A lone arginine, the only basic residue at the site, stood beside a helical patch of leucines and alanines on the target, a DUF2007 domain-containing protein from Gemmatimonadetes. An acidic, glycine-rich tail bordered the patch.

Target: MTRSEDMVRVFEAWDESEFLAARLALEADDIPFRVEGEFAPVSWGPTAAAKVLRVPASRHEEARQTLRDALEGGE

Starting nanobody: EVQLVESGGGLVQPGRSLTLSCAASGSTLNGKVAGWYRQAPGKQRELVAAIYKGVTSYADSVKGRFTISRDNAKNSIYLQMNSLRPEDTALYYCARWVFSASGATYWGQGTQVTVSS

Backbone model:
Amino acid sequence: MTRSEDMVRVFEAWDESEFLAARLALEADDIPFRVEGEFAPVSWGPTAAAKVLRVPASRHEEARQTLRDALEGGE
Amino acid sequence: EVQLVESGGGLVQPGRSLTLSCAASGSTLNGKVAGWYRQAPGKQRELVAAIYKGVTSYADSVKGRFTISRDNAKNSIYLQMNSLRPEDTALYYCARWVFSASGATYWGQGTQVTVSS
């Protein structure tokens, strides 16, 4: 198997808007990713499980920069 | 400071169309994720559509009926809403996402869309 199958965490989304924004940013820069997990139902407490975005390890730093540029402040 | 101003809401009959506008000032929408939320009385806030560069995404409930677009020259985003249904009745908010340490997502005051016979 190739190193493209080593998927590393790059972003943790705690609601649909965070998840969508991060997904759009990765898609716009053509960075492949996988989604791990689902938002937890409220029935087992106030803490919700997050959706985790993973990218190939070889693209990890690029993905971090993409997300920083798209989602963080700095005009 | 960043300001977002929505317009274009109103009362329309089912099956009709509306276009919502959101003009931003104090910061550019270009190069940032922006989009639309809605909230109906007694319901949770729901993401409707988002846009970043040339990539768009939509809630399943509006796919094929709503279209988000952006005009960088006017620092504005739009939501074209076709084939409106009573279930689309809600207060529609424009948003620009920021997930920095400041944690701020910028919101407008909202524009009401009411779809009723």

The structures and outcomes here came from a structural model and remain plausible but untested predictions. Numbering is sequential along each chain, and all swaps were made in the binder, each time on the incumbent, the best design so far.

The first design was Y52V/V55A, in CDR2. Y52 had lain across target L24, A25, A28 and A70, and V55 against target L24, E27 and A28. Carrying these swaps, the binder was predicted to improve on the start, and became the incumbent. V52 kept only L24, while A55 kept L24 and A28. Smaller side chains may have let the loop settle better against the helix.

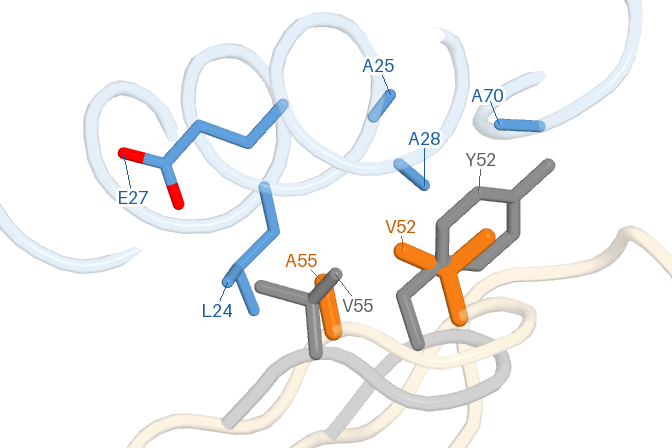
Y52V/V55A near target L24 and A28, with old side chains gray, new ones orange and target residues blue. Each close-up shows one of several predicted models, with close polar atoms joined by dashes; the description keeps to bonds found in a majority of the models.

In S57D/T105L, S57 of CDR2 had rested on target L20, while T105 of CDR3 had no steady partner. By the model's reckoning, this variant was a stronger binder, and both swaps were kept. D57 retained L20 and formed a salt bridge with target R23, whereas L105 only grazed target S17. The charge pair was the likelier cause, though it was not tested alone.

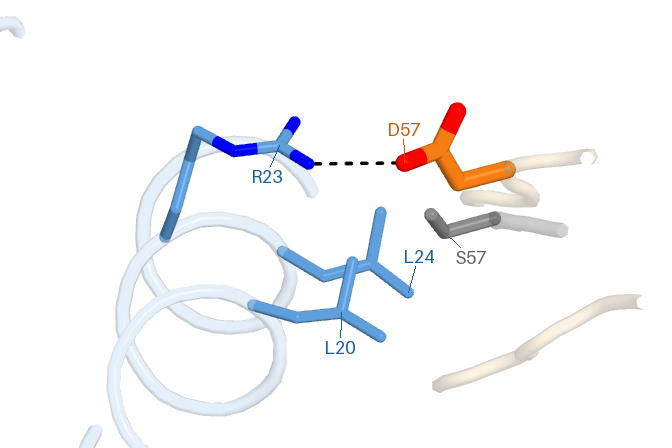
S57D with target L20, R23 and L24.

R96E/F99Y altered CDR3. R96 had brushed the target's tail from E72 to G74, and F99 had packed against target F11 and L71. The model expected binding to fall sharply. E96 left the tail, and Y99 kept its backbone hydrogen bond to L71 but traded F11 for target E18. The acidic tail may have repelled glutamate, and the added hydroxyl may have suited an oily spot poorly.

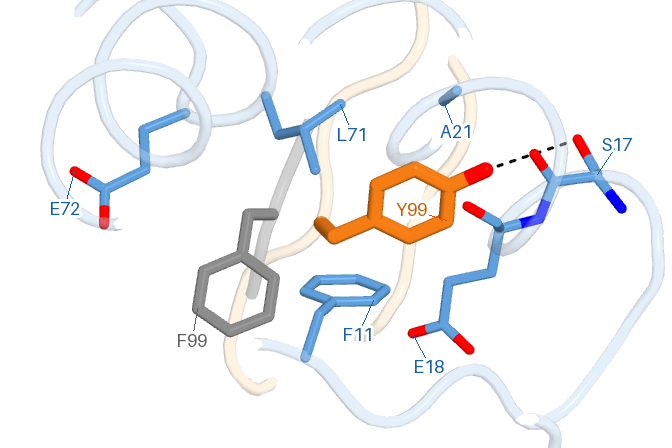
F99Y with target F11, E18 and L71.

V52G/D57Y/F99L replaced the binder's valine on target L24, aspartate on L20 and R23, and phenylalanine on F11 and L71. Engineered into the incumbent, these swaps greatly loosened predicted binding. The model could not place the binder reliably, so new contacts were unknown. Losing a charge pair and hydrophobic surface together was a plausible cause.

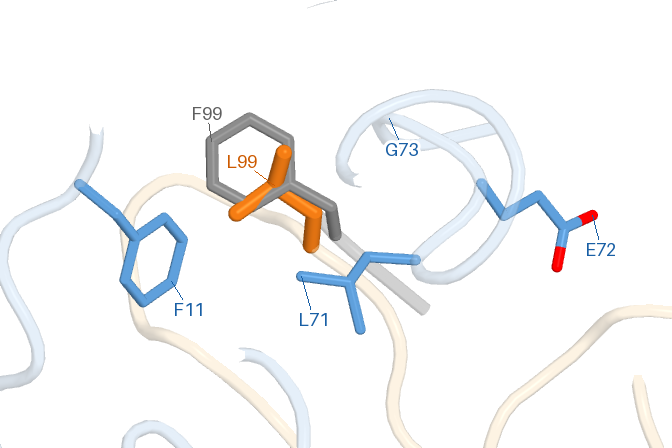
F99L with target F11 and L71.

T28R/I51L/R96N changed light contacts in each CDR: T28 with target E75, I51 with target L24, and R96 with the target's tail. The predicted outcome was a much less stable complex. L51 still skimmed L24, but neither R28 nor N96 held a partner. Removing the positive charge at binder position 96 may again have mattered, though such faint contacts explained little.

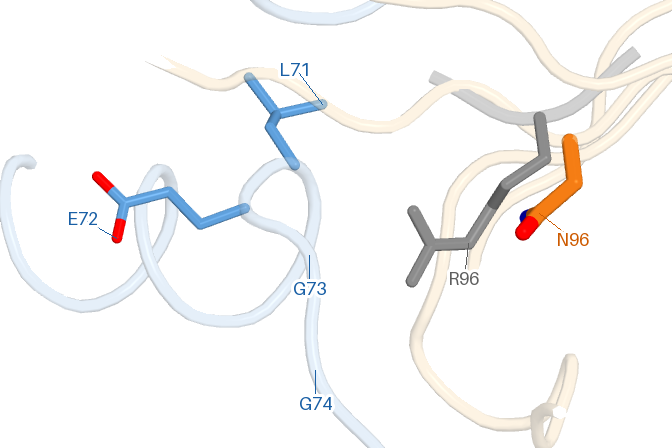
R96N with target E72, G73 and G74.

Before G31M/V98Y, G31 of CDR1 had lain lightly by target D69 and A70, and V98 of CDR3 by target L71 to G73. Carrying the pair, the binder was badly impaired in modelled binding. Y98 leaned on E72 and G73, but M31 found no partner, and binder K32 lost its hydrogen bonds to the backbone of D69 and E72. Added bulk at either position may have displaced CDR1.

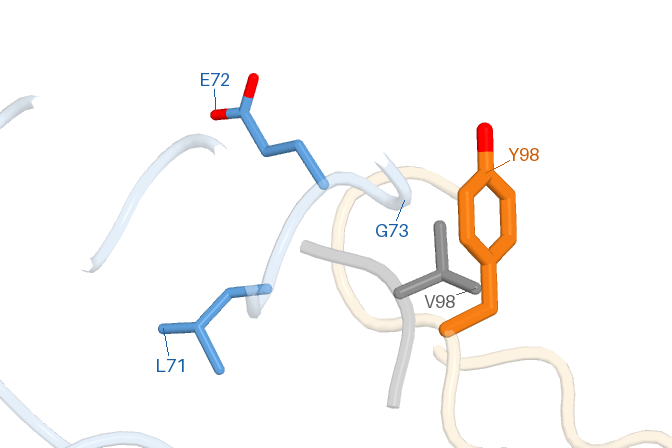
V98Y with target L71, E72 and G73.

V98G/S102P/A104G reworked CDR3, where V98 had skimmed target L71 to G73, S102 had grazed target E18, and A104 had no lasting contact. The model rated this variant a stronger binder, and it became the incumbent. G98 only brushed L71, and P102 and G104 had no steady partners. These contacts did not explain the gain; glycine and proline may have favored a better loop shape.

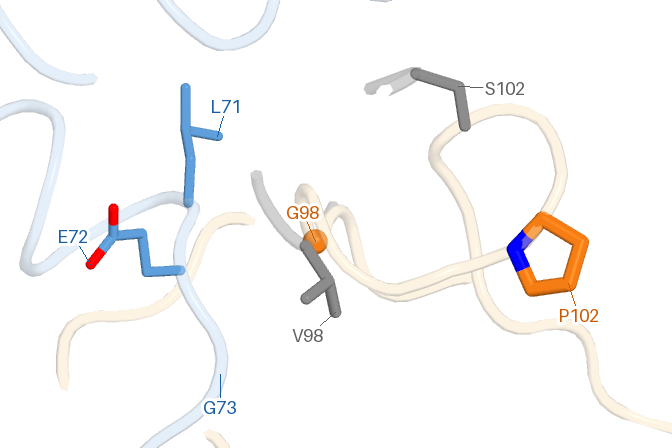
V98G/S102P with target L71, E72 and G73.

V33M/V52F enlarged two binder valines. V33 of CDR1 had sat against target A21 and L71, its backbone bonded to that of target A70, and V52 had touched target L24. For this pair, the model expected a steep fall in binding. Both new side chains reached target L24, A25 and A70, while binder K32 lost its hold on the target backbone. They probably crowded the same space.

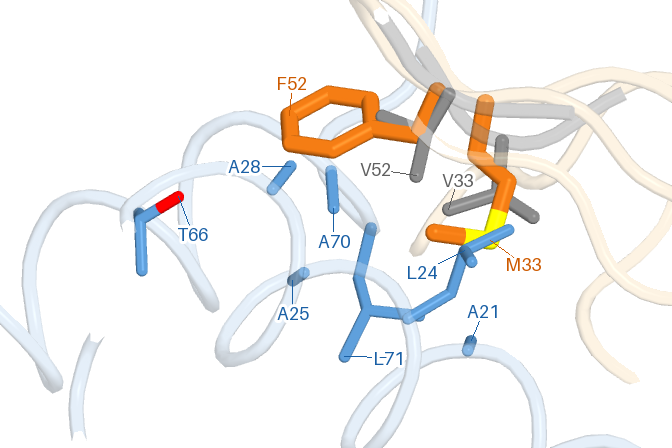
V33M/V52F with target A21, L24, A25 and A70.

G26T/V52F paired the same replacement of the valine on target L24 with a swap at binder G26, which had no steady contact. Built into the incumbent, it loosened predicted binding. T26 remained unengaged, and F52 covered the patch the original tyrosine had, while binder V33 lost target L71 and its bond to A70. An aromatic ring here seemed to gain contacts at its neighbor's expense.

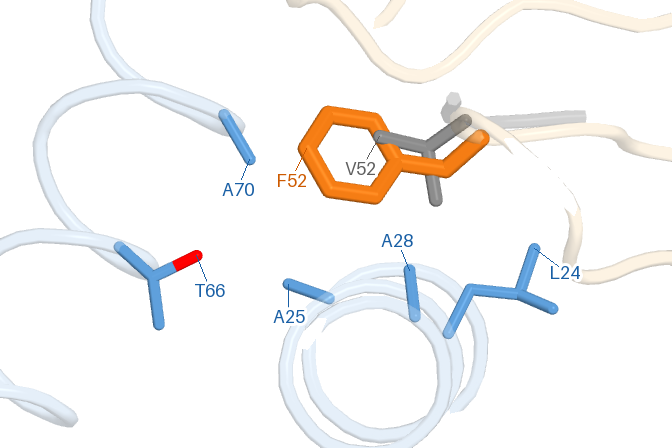
V52F with target L24, A25, A28 and A70.

G31S/V33E changed the CDR1 glycine beside target D69 and the valine on target A21 and L71. The computed result was a strongly destabilized complex. S31 bonded to the backbone of D69, but E33 kept only A21. Placing a carboxylate among hydrophobic side chains was probably the larger cost.

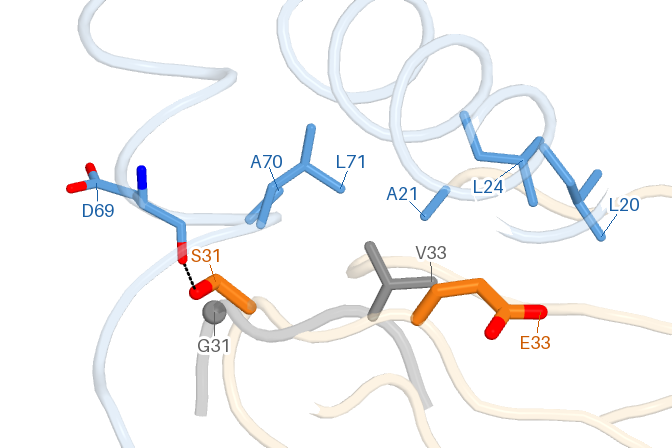
G31S/V33E with target A21, D69 and L71.

In S27F/W97S, S27 of CDR1 had grazed target G74 and E75, while W97 of CDR3 had covered target L20 and A21 and hydrogen-bonded to target S17. With these swaps, the binder was predicted to be far weaker than the incumbent. F27 had no stable partner, and S97 contacted target A70 and L71 instead. Serine presumably could not fill the space left by the indole.

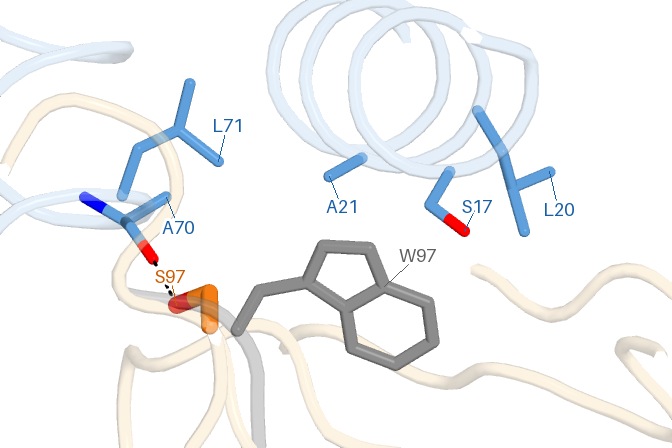
W97S with target S17, L20, A21 and L71.

K32N/D57Q removed two binder charges. K32 had bonded to the target backbone at D69 and E72, and D57 had paired with target R23. By the model's reckoning, this variant bound far more weakly. N32 bonded to target D69 and A70 but missed E72, and Q57 reduced the salt bridge to a hydrogen bond. Neutral amides seemed poor substitutes for complementary charges, though the blame could not be divided.

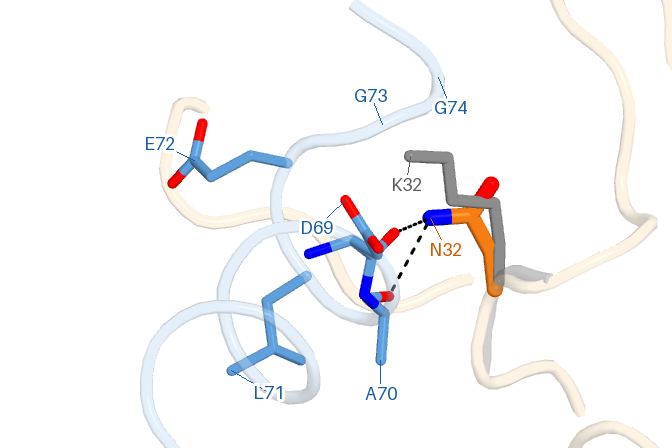
K32N with target D69, A70 and E72.

In G31Y/A55H/L105N, G31 had skimmed target D69 and A70, A55 had nestled against target L24 and A28, and L105 had grazed target S17. The model expected binding to drop greatly. Y31 lay on D69, H55 added a hydrogen bond to target E27, and N105 changed little. However, binder K53 lost target A28 and binder D57 lost target L20, suggesting that bulk had shifted CDR2.

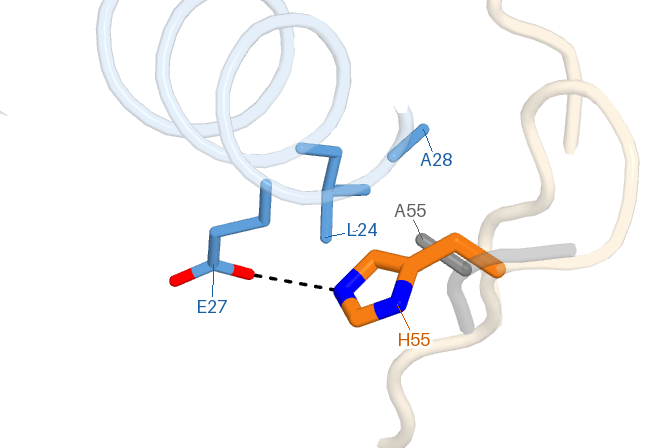
A55H with target L24, E27 and A28.

T28Y/W97Y replaced the binder's threonine near target G74 and E75 and its tryptophan on target S17, L20 and A21. Introduced into the incumbent, the swaps severely loosened modelled binding. Y28 held no contact. Y97 touched target S17, E18, A21 and L71, but lacked the tryptophan's hydrogen bonds and its contact with L20, so an aromatic ring alone may not have sufficed.

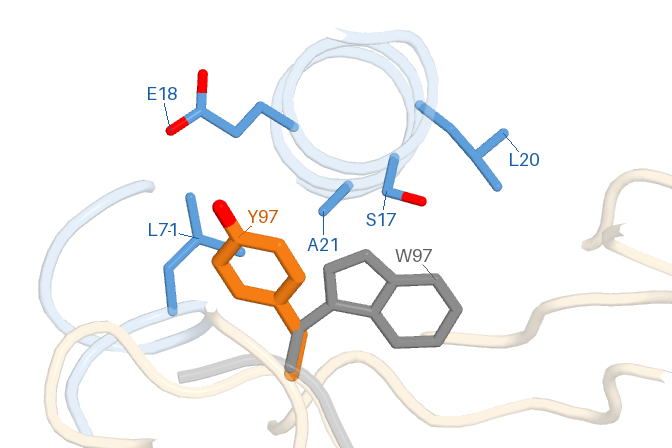
W97Y with target S17, E18, L20 and A21.

In S27K/T28H/A50F, S27 and T28 had brushed the end of the target's tail, and A50 of CDR2 had just reached target L20 and L24. The predicted outcome was a far less stable complex. K27 and H28 bonded to the tail's backbone, and F50 pressed on target L20 and A21, while binder W97 lost L20 and a bond to target S17. The new ring may have pushed the tryptophan aside.

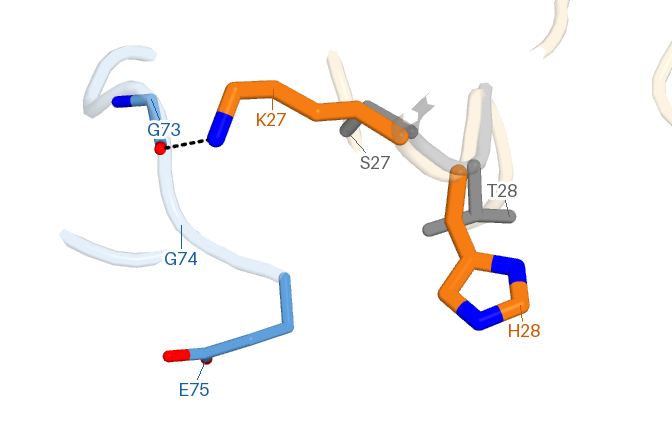
S27K/T28H with target G73, G74 and E75.

A55L/R96E changed the binder's alanine on target L24 and A28 and its arginine near target E72 and G73. Carrying both swaps, the binder was heavily impaired in predicted binding. L55 added target E27, E96 left the tail, and binder K32 lost target D69 and A70. Crowding at the helix and repulsion from the tail were both plausible.

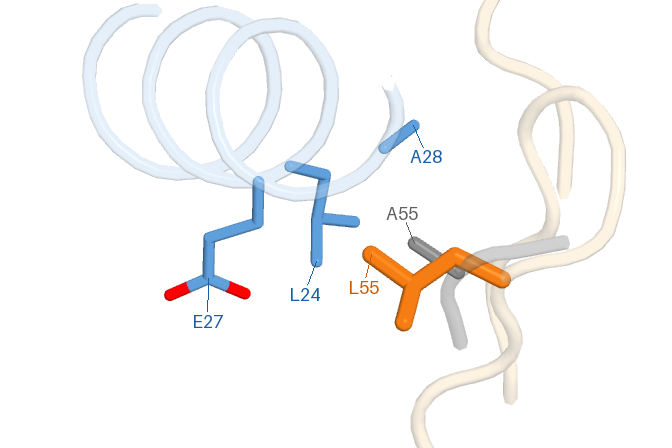
A55L with target L24, E27 and A28.

The best design was the seventh, which carried Y52V/V55A/S57D/V98G/S102P/A104G/T105L and was predicted to bind far better than the start, with a confidently modelled interface.

Final nanobody: EVQLVESGGGLVQPGRSLTLSCAASGSTLNGKVAGWYRQAPGKQRELVAAIVKGATDYADSVKGRFTISRDNAKNSIYLQMNSLRPEDTALYYCARWGFSAPGGLYWGQGTQVTVSS

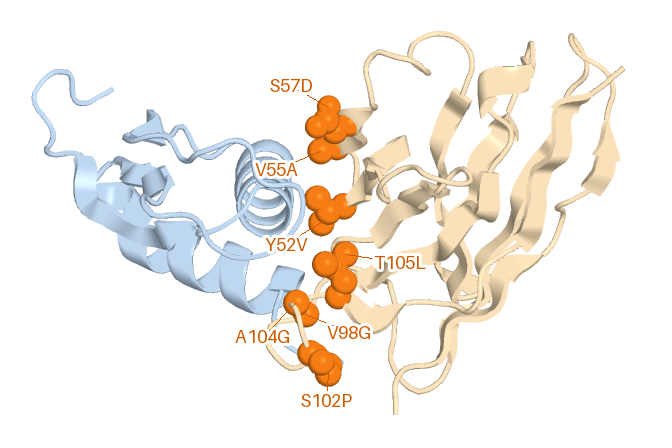
The final complex, with the target pale blue, the binder pale orange and side chains that differ from the start as orange spheres.

The predictions favored a binder that covered the target's hydrophobic patch with valine at 33 against A21 and L71, tryptophan at 97 against S17, L20 and A21, and phenylalanine at 99 against F11 and L71. Around that core they favored charged partners: binder D57 for target R23, K53 for target D29, and K32 for the target backbone at D69 and E72, with R96 retained near the acidic tail.

They also preferred small side chains at binder A50, V52 and A55, facing target L24, and glycine at binder positions 31 and 98. Because swaps always came in groups, each preference remained an inference. The things to avoid appeared to be bulk at those small positions, charge in the core, a smaller residue at 97, and loss of the surrounding charges, even when the replacement brought new contacts.